The target is a DUF2493 domain-containing protein from Haliscomenobacter.

Target sequence: MKLLITGSRRATAQDYAGLVAAIQKYAPQASEILHGGAMGADQLAEQYARAQGLPVTVIRPDYTQWPAKVAPLKRNHQLVALADGVIALYKGKRKGGTAYTARLAQDAGKLLVELHDSGEYTPGEQLSMPI

Starting nanobody, numbered sequentially along the chain: QVKLEESGGGSVQTGGSLRLTCAASGRTSSLNIIGWFRQAPGKEREFVSGINLRRGRTGYADSVKGRFTISRDNAKNTVDLQMNSLKPEDTAIYYCAALKYYVTKLRSSYFDYWGQGTQVTVSS

Here is the predicted structure of the unmutated complex.
């Protein structure tokens, strides 16, 4: 199973344990890690892959071919196309490139898990999750 | 924490109907999905139906499509499962379960909170 990890560039080392728990619960068959090469969540994905001895595929935006607004979106399409499942880690509101990538996974009928800030459901500036 | 309580179980004849209700209490604002599972004797717990609490999108197991309807009652803070055209193979303990995260593919191992279960018995 190829697992794309995407999320906030503001994710820190404090988010690692929660990400590991989520991978083990929702994607225990993960055999390859994909990420976008950015800071935050992508670095935690790299850390997990190294700790587990898993292969990693990194796709960075191509700013030589695409404008700055477009290159990250094109890269996100490539990653979702390769992935069998996606874990999205939010810090604060559900928005931006992470939300875009999550929508691509959902529209493609792939496994998507949307995590909130700081492990379990510790609050911050976060998504509203009403009943 | 979150507490889930099922009600509405009972015995009916083949072709009958029952309405199950899942009442959620406690820190329910953290929930994203409510689902129904069932377990017949000697079998594994299986998915029946689920509802996304944010958008109201619903999902059903193939074995119950067209016969069962899941719905949310915002006024009562409940999730209901209307079960029509019941068959003997629908006989099981029905469980309400809740998941704090949005997940597009629902498995029993993903759910964080579980009710005690309610018996549904369908006689021929």
């Amino acid at each position: 199973m190829k697992l794309l990890i995407t999320g906030s560039r503001r994710a820190t080392a404090q988010d690692y344990a929660g990400l590991v728990a989520a991978i083990q619960k929702y994607a225990p068959q993960a055999s390859e890690i994909l990420h976008g090469g950015a800071m935050g969540a992508d670095q935690l994905a790299e850390q997990y892959a190294r700790a587990q001895g898993l292969p990693v595929t990194v796709i960075r935006p191509d700013y030589t071919q695409w404008p700055a607004k477009v290159a990250p979106l094109k890269r996100n399409h490539q990653l979702v196309a390769l992935a069998d499942g996606v874990i999205a880690l939010y810090k604060g509101k559900r928005k931006g490139g992470t939300a875009y990538t999550a929508r691509l996974a959902q529209d493609a009928g792939k496994l998507l898990v949307e995590l909130h800030d700081s492990g379990e459901y510790t609050p911050g500036e976060q998504l509203s999750m009403p009943i | 924490q979150v507490k889930l309580e099922e009600s509405g179980g009972g015995s009916v004849q083949t072709g009958g109907s029952l309405r199950l209700t899942c009442a959620a209490s406690g820190r329910t604002s953290s929930l994203n999905i409510i689902g129904w599972f069932r377990q017949a004797p000697g079998k594994e717990r299986e998915f029946v139906s689920g509802i996304n609490l944010r958008r109201g999108r619903t999902g059903y197991a193939d074995s119950v499509k067209g016969r069962f309807t899941i719905s949310r009652d915002n006024a009562k803070n409940t999730v209901d499962l209307q079960m029509n055209s019941l068959k003997p193979e629908d006989t099981a303990i029905y469980y309400c379960a809740a998941l704090k995260y949005y997940v597009t593919k629902l498995r029993s191992s993903y759910f964080d909170y579980w009710g005690q279960g309610t018996q549904v018995t369908v006689s021929s």

All structures and binding outcomes described here are computed rather than measured.

## Variant 1: Y110F

The predicted outcome of Y110F, in CDR3, is no real change in binding. Binder Tyr110 lies against target Tyr26 and hydrogen bonds to its backbone and to target Lys25. Phe110 keeps only the ring contact, and the binder shifts, losing some contact with target His116 and Ile131. The hydrogen bonds appear dispensable. The starting design remains the parent, on which the next change is made.

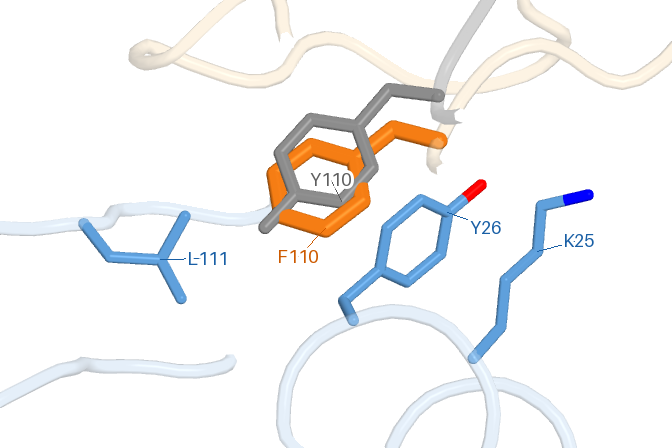
Y110F, with the old side chain in gray, the new one in orange, and target Lys25, Tyr26 and Leu111 in blue. Each close-up shows one of several predicted models, with close polar atoms joined by dashes; only those that persist from model to model count as bonds in the text.

## Variant 2: R27Y

R27Y, in CDR1, is predicted to leave the stability of the complex about the same. Binder Arg27 rests against target Tyr121, whereas Tyr27 finds no lasting partner as the binder repositions. The original contact probably contributes little, and the change is not kept.

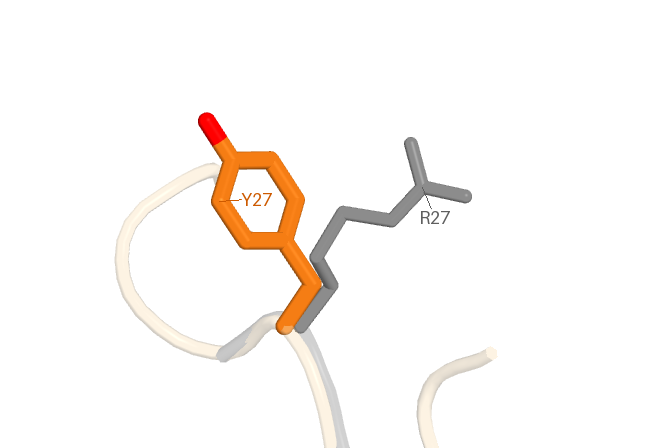
R27Y, with the old binder laid onto the new pose and no target residue near enough to draw.

## Variant 3: L31H

If L31H is made in CDR1, binding is expected to be comparable. The more polar histidine gives up the leucine's contact with target Ile131. In the adjusted pose, binder Leu53 also leaves that residue, while binder Arg55 reaches target Met129, which may compensate. The parent is retained.

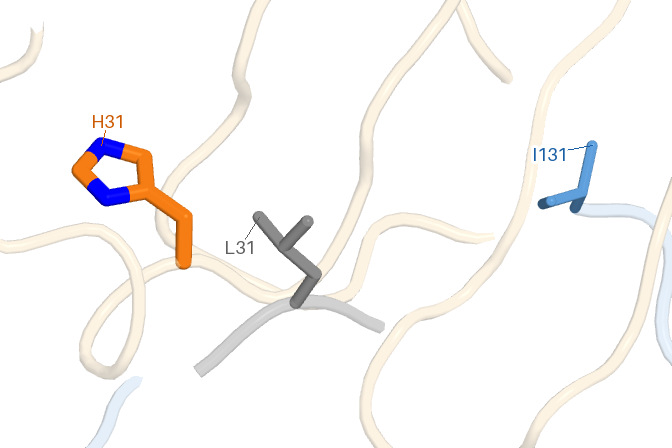
L31H, shown with target Ile131.

## Variant 4: T28W

The computed outcome of T28W, in CDR1, is essentially unaltered binding. Binder Thr28 touches target Ile131, but the much larger tryptophan makes no persistent contact, and the binder moves so that its Leu53 also loses Ile131. Neither contact seems essential, and the change is set aside.

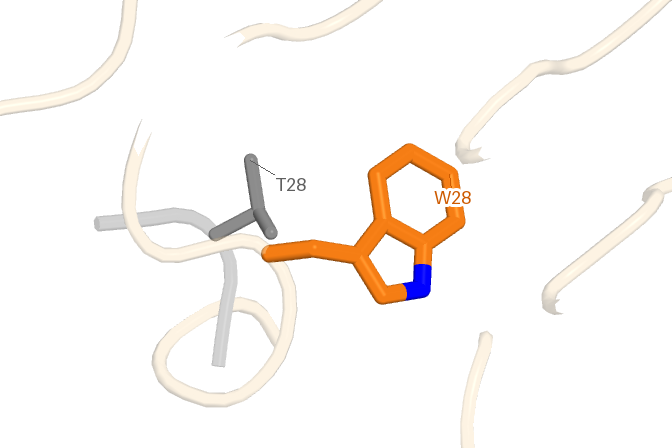
T28W, with the old binder superimposed on the new pose and no target residue within drawing range.

## Variant 5: L99N and Y110L

Together, the CDR3 changes L99N and Y110L are predicted to destabilize the complex greatly. In the parent, binder Leu99 grazes target Tyr26 and binder Tyr110 sits against it. The variant cannot be placed reliably on the target. Losing a hydrophobic side chain and an aromatic ring may disrupt packing around Tyr26, but the two effects cannot be separated. Both changes are dropped.

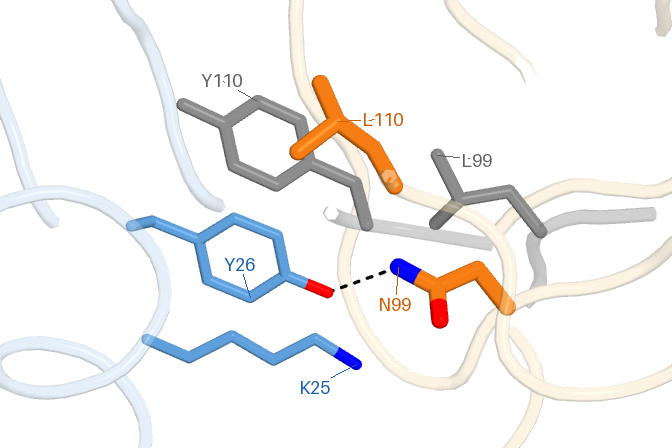
L99N and Y110L, shown with target Lys25 and Tyr26.

## Variant 6: T104R

With T104R in CDR3, binding is expected to be far poorer. Binder Thr104 pairs its main chain with target Leu112 and hydrogen bonds to the backbone of target Lys110 and Leu112. With arginine, no dependable binding mode emerges. A short polar group can reach a backbone this close, whereas a long, charged side chain plausibly cannot fit. The parent stands.

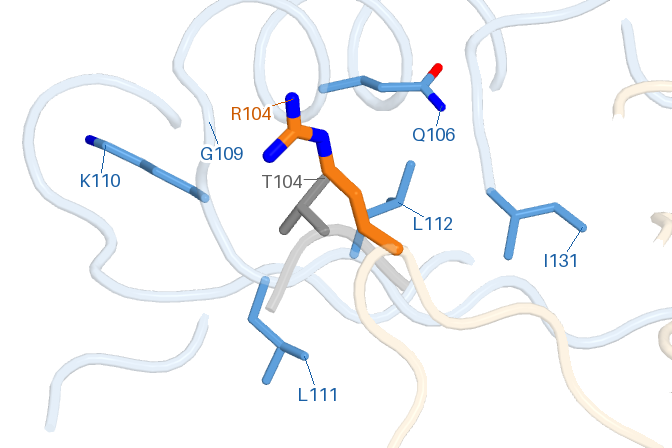
T104R, shown with target Gln106, Gly109, Lys110, Leu111, Leu112 and Ile131.

## Variant 7: K100Y

The modelled outcome of K100Y, in CDR3, is no appreciable difference in binding. Binder Lys100 only brushes target His116. In a shifted pose, Tyr100 leans on that histidine and forms a backbone hydrogen bond to it. The added contacts bring no evident benefit, and the change is not carried forward.

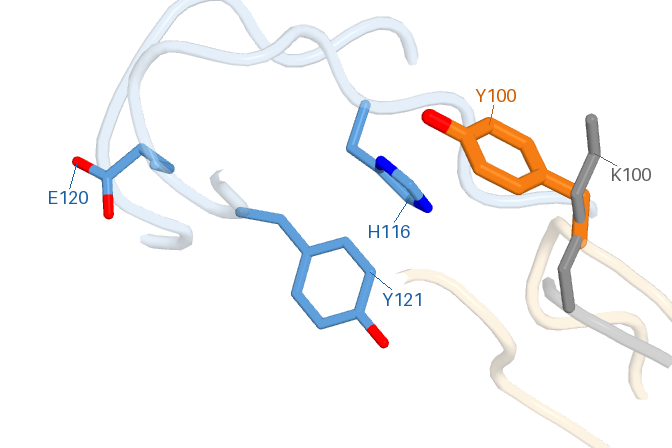
K100Y, shown with target His116, Glu120 and Tyr121.

## Variant 8: S109Q

S109Q, in CDR3, is predicted to stabilize the complex. Local contacts do not explain this, since serine and glutamine both merely skim target Lys25. The binder does reposition: its Asn52 and Arg57 meet target Ile131 as its Leu53 withdraws, and its Arg55 meets target Leu127. The gain may therefore arise indirectly, through CDR2. This variant becomes the parent.

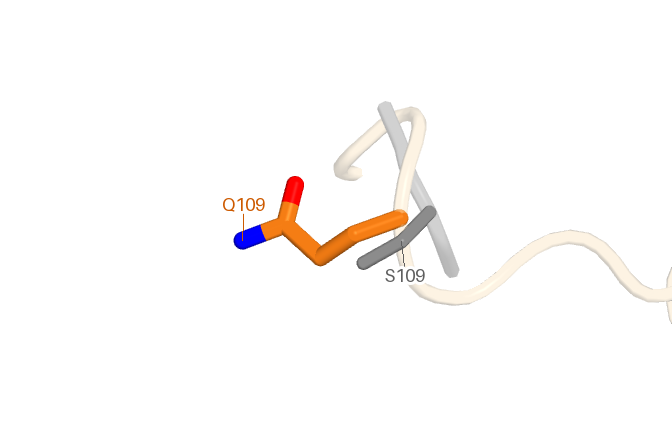
S109Q, with no target residue close enough to appear.

## Variant 9: Y110F

If Y110F is made on the new parent, predicted binding is again comparable. Binder Phe110 stays against target Tyr26 but loses the tyrosine's hydrogen bond to that residue's backbone and its contact with target Leu111. The hydroxyl again appears unnecessary. The parent keeps Tyr110.

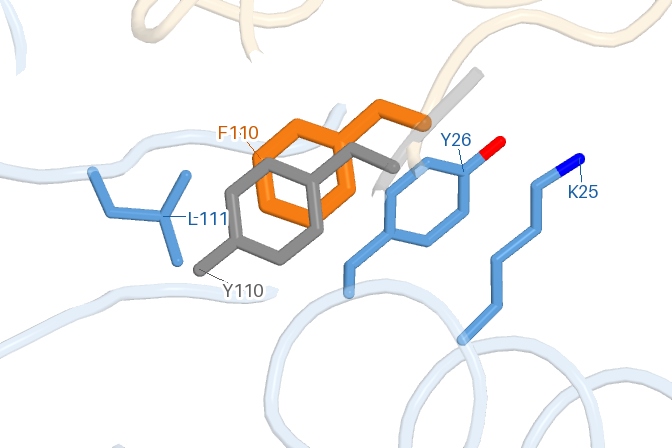
Y110F, shown with target Lys25, Tyr26 and Leu111.

## Variant 10: I33V

The predicted outcome of I33V, in CDR1, is weaker binding. In the parent, binder Ile33 makes a hydrophobic contact with Ile131, the target's last residue. Valine is one carbon smaller and has no sustained contact, suggesting that this position needs reach as well as nonpolar character. Ile33 is retained.

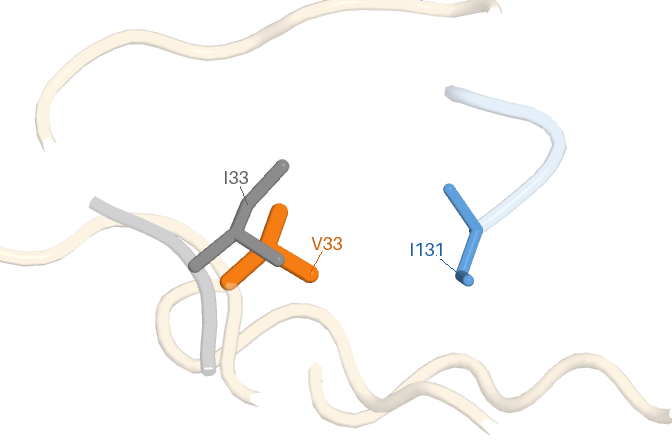
I33V, shown with target Ile131.

## Variant 11: L99F

L99F, in CDR3, strongly destabilizes the modelled complex. Binder Leu99 sits against target Tyr26 in this parent, while the phenylalanine variant yields no trustworthy arrangement of the two proteins. Both side chains are hydrophobic, so the likely problem is shape: a rigid ring may crowd the site or distort the loop. The change is discarded.

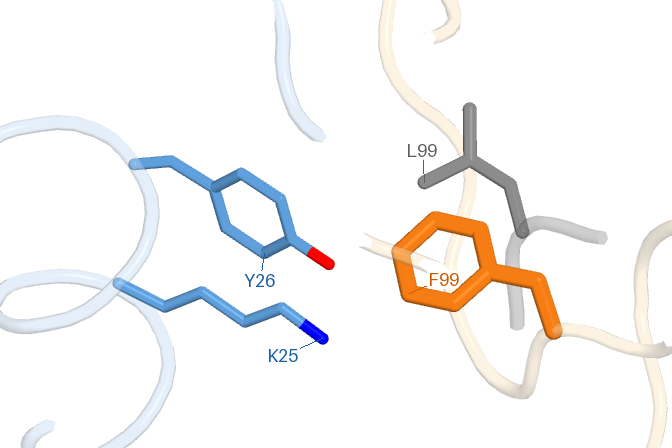
L99F, shown with target Lys25 and Tyr26.

## Variant 12: T104N

If T104N is made in CDR3, binding is expected to be better. Binder Asn104 preserves the threonine's hydrogen bonds to the backbone of target Lys110 and Leu112, adds a hydrogen bond to target Gln106, and touches target Leu111. Meanwhile, binder Tyr102 releases target Gln106 and Leu112, and binder Tyr110 loses its hydrogen bond to target Tyr26. A compact amide seems to extend the polar network where arginine could not fit. This variant, which also carries S109Q, becomes the parent.

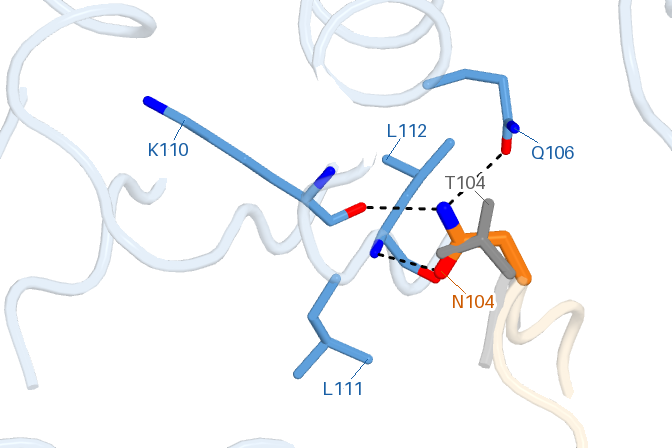
T104N, shown with target Gln106, Lys110, Leu111 and Leu112.

## Variant 13: V103L

The computed outcome of V103L, in CDR3, is a large loss of binding. Valine and leucine both contact target Tyr26 and Val113, so the contacts alone do not account for it. Binder Val103 lies between residues that pair with a target strand, and its beta-branched shape may support that extended backbone better than leucine does. The valine stays.

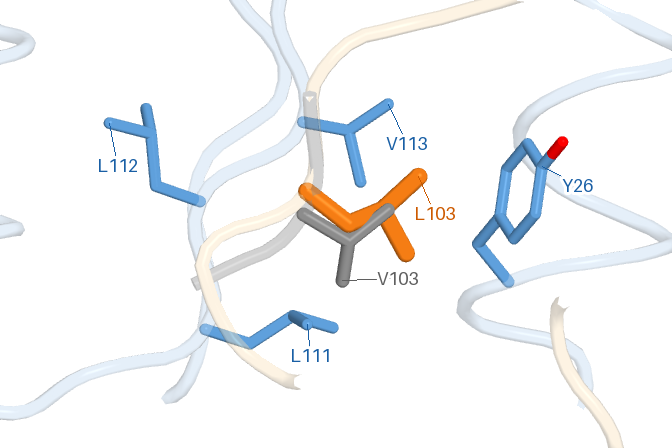
V103L, shown with target Tyr26, Leu111, Leu112 and Val113.

## Variant 14: G59I and Y110F

G59I in CDR2, combined with Y110F in CDR3, is predicted to stabilize the complex. Binder Gly59 scarcely reaches target Ile131, whereas Ile59 sets a hydrophobic side chain against it, and binder Leu106 loses contact there. Binder Phe110 retains the tyrosine's contacts with target Tyr26 and Leu111. The neutral results for Y110F on earlier parents hint at a role for Ile59, but G59I is not tested alone, so the gain belongs to the pair. Both changes enter the parent.

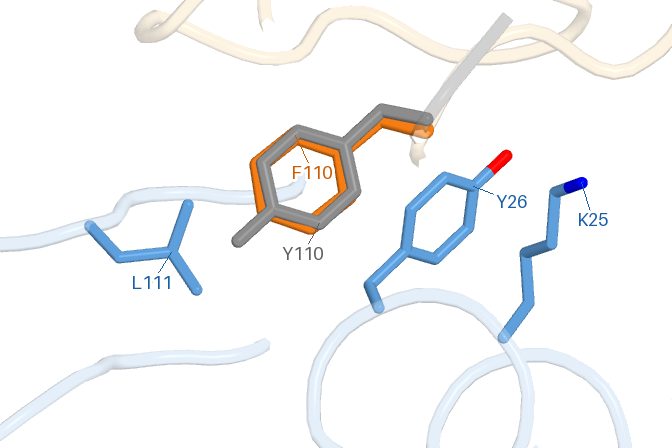
Y110F, shown with target Lys25, Tyr26 and Leu111.

## Variant 15: Y102M

With Y102M in CDR3, predicted binding is much poorer. Binder Tyr102 lies against target Glu114, Met129 and Ile131. Methionine keeps the main-chain pairing with Glu114 and the Met129 contact, but otherwise turns to target Tyr121, Gln126 and Ser128. As the complex rearranges, binder Ile33 trades target Ile131 for Met129, and binder Arg57 loses its hydrogen bond to Met129. The ring may hold the target's tail in a position that the new contacts cannot make up for. The change is rejected.

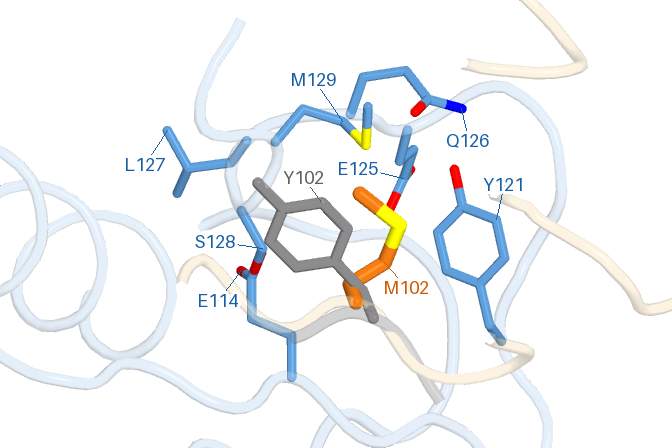
Y102M, shown with target Glu114, Tyr121, Glu125, Gln126, Leu127, Ser128 and Met129.

## Variant 16: I33R

The modelled outcome of I33R, in CDR1, is reduced binding. Arginine loses the isoleucine's contact with target Ile131, and the binder moves so that its Asn52 and Arg57 also let go of the tail. New contacts, from binder Arg54 to target Tyr121 and binder Tyr102 to target Leu112, apparently do not compensate. Taken with I33V, this suggests a need for a sufficiently long nonpolar side chain. The parent is unchanged.

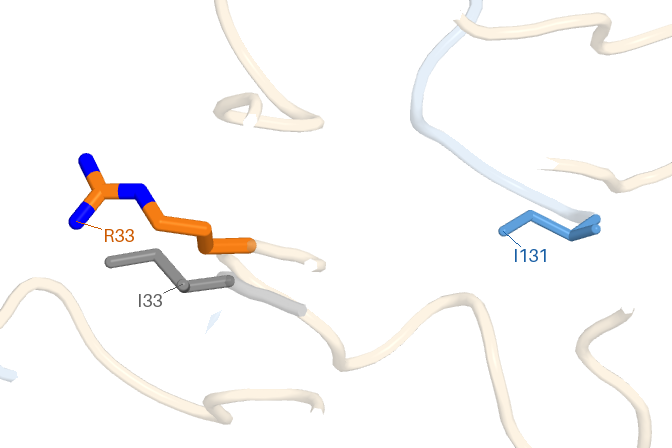
I33R, shown with target Ile131.

## Variant 17: R57Y

R57Y, in CDR2, is predicted to destabilize the complex. Binder Arg57 hydrogen bonds to the backbone of target Met129 and lies along target Ile131. Tyrosine exchanges these for contact with target Pro130, and binder Lys105 separates from target Lys110. Arginine's flexible stem and hydrogen-donating tip probably suit the tail better than a rigid ring. Arg57 is kept.

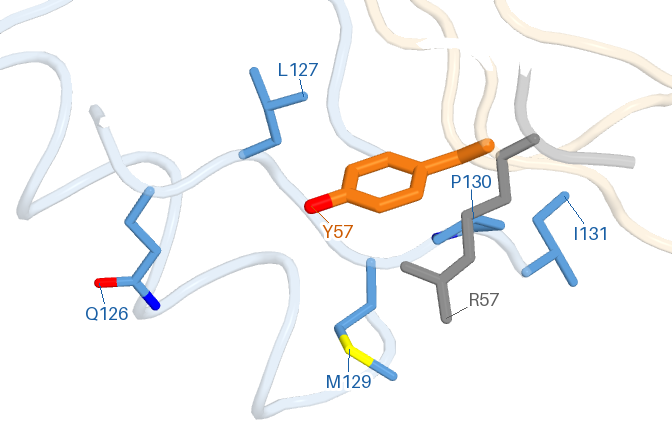
R57Y, shown with target Gln126, Leu127, Met129, Pro130 and Ile131.

## Final design and target preferences

The best design is variant 14, carrying G59I, T104N, S109Q and Y110F. It is predicted to bind far better than the starting nanobody, and its interface is modelled with confidence.

Final sequence: QVKLEESGGGSVQTGGSLRLTCAASGRTSSLNIIGWFRQAPGKEREFVSGINLRRGRTIYADSVKGRFTISRDNAKNTVDLQMNSLKPEDTAIYYCAALKYYVNKLRSQFFDYWGQGTQVTVSS

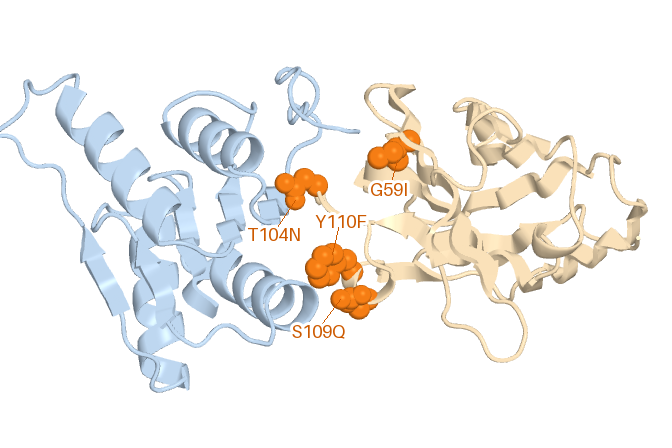
The whole final complex, with the target in pale blue, the binder in pale orange, and side chains that differ from the start as orange spheres.

The predictions favor a CDR3 that pairs its backbone with the target strand at Leu112 and Glu114. Along this stretch, the binder does best with an aromatic Tyr102, a compact, beta-branched Val103, and a short polar residue at 104, where asparagine also hydrogen bonds to target Gln106. Binder Leu99, Tyr101, Val103 and Phe110 form a largely hydrophobic cluster around target Tyr26, and either aromatic residue tried at 110 serves. Glutamine is preferred to serine at binder position 109, possibly through an effect on the pose.

The predictions also favor enclosing the target's terminal Ile131 with binder Ile33, Asn52, Arg57 and Ile59, with Arg57 also bonding to the backbone of target Met129. Changes to avoid in the binder are a shorter or charged residue at 33, tyrosine at 57, phenylalanine at 99, methionine at 102, leucine at 103, arginine at 104, and L99N combined with Y110L. The aromatic side chains tried at binder positions 27, 28, 31 and 100 offer no predicted advantage.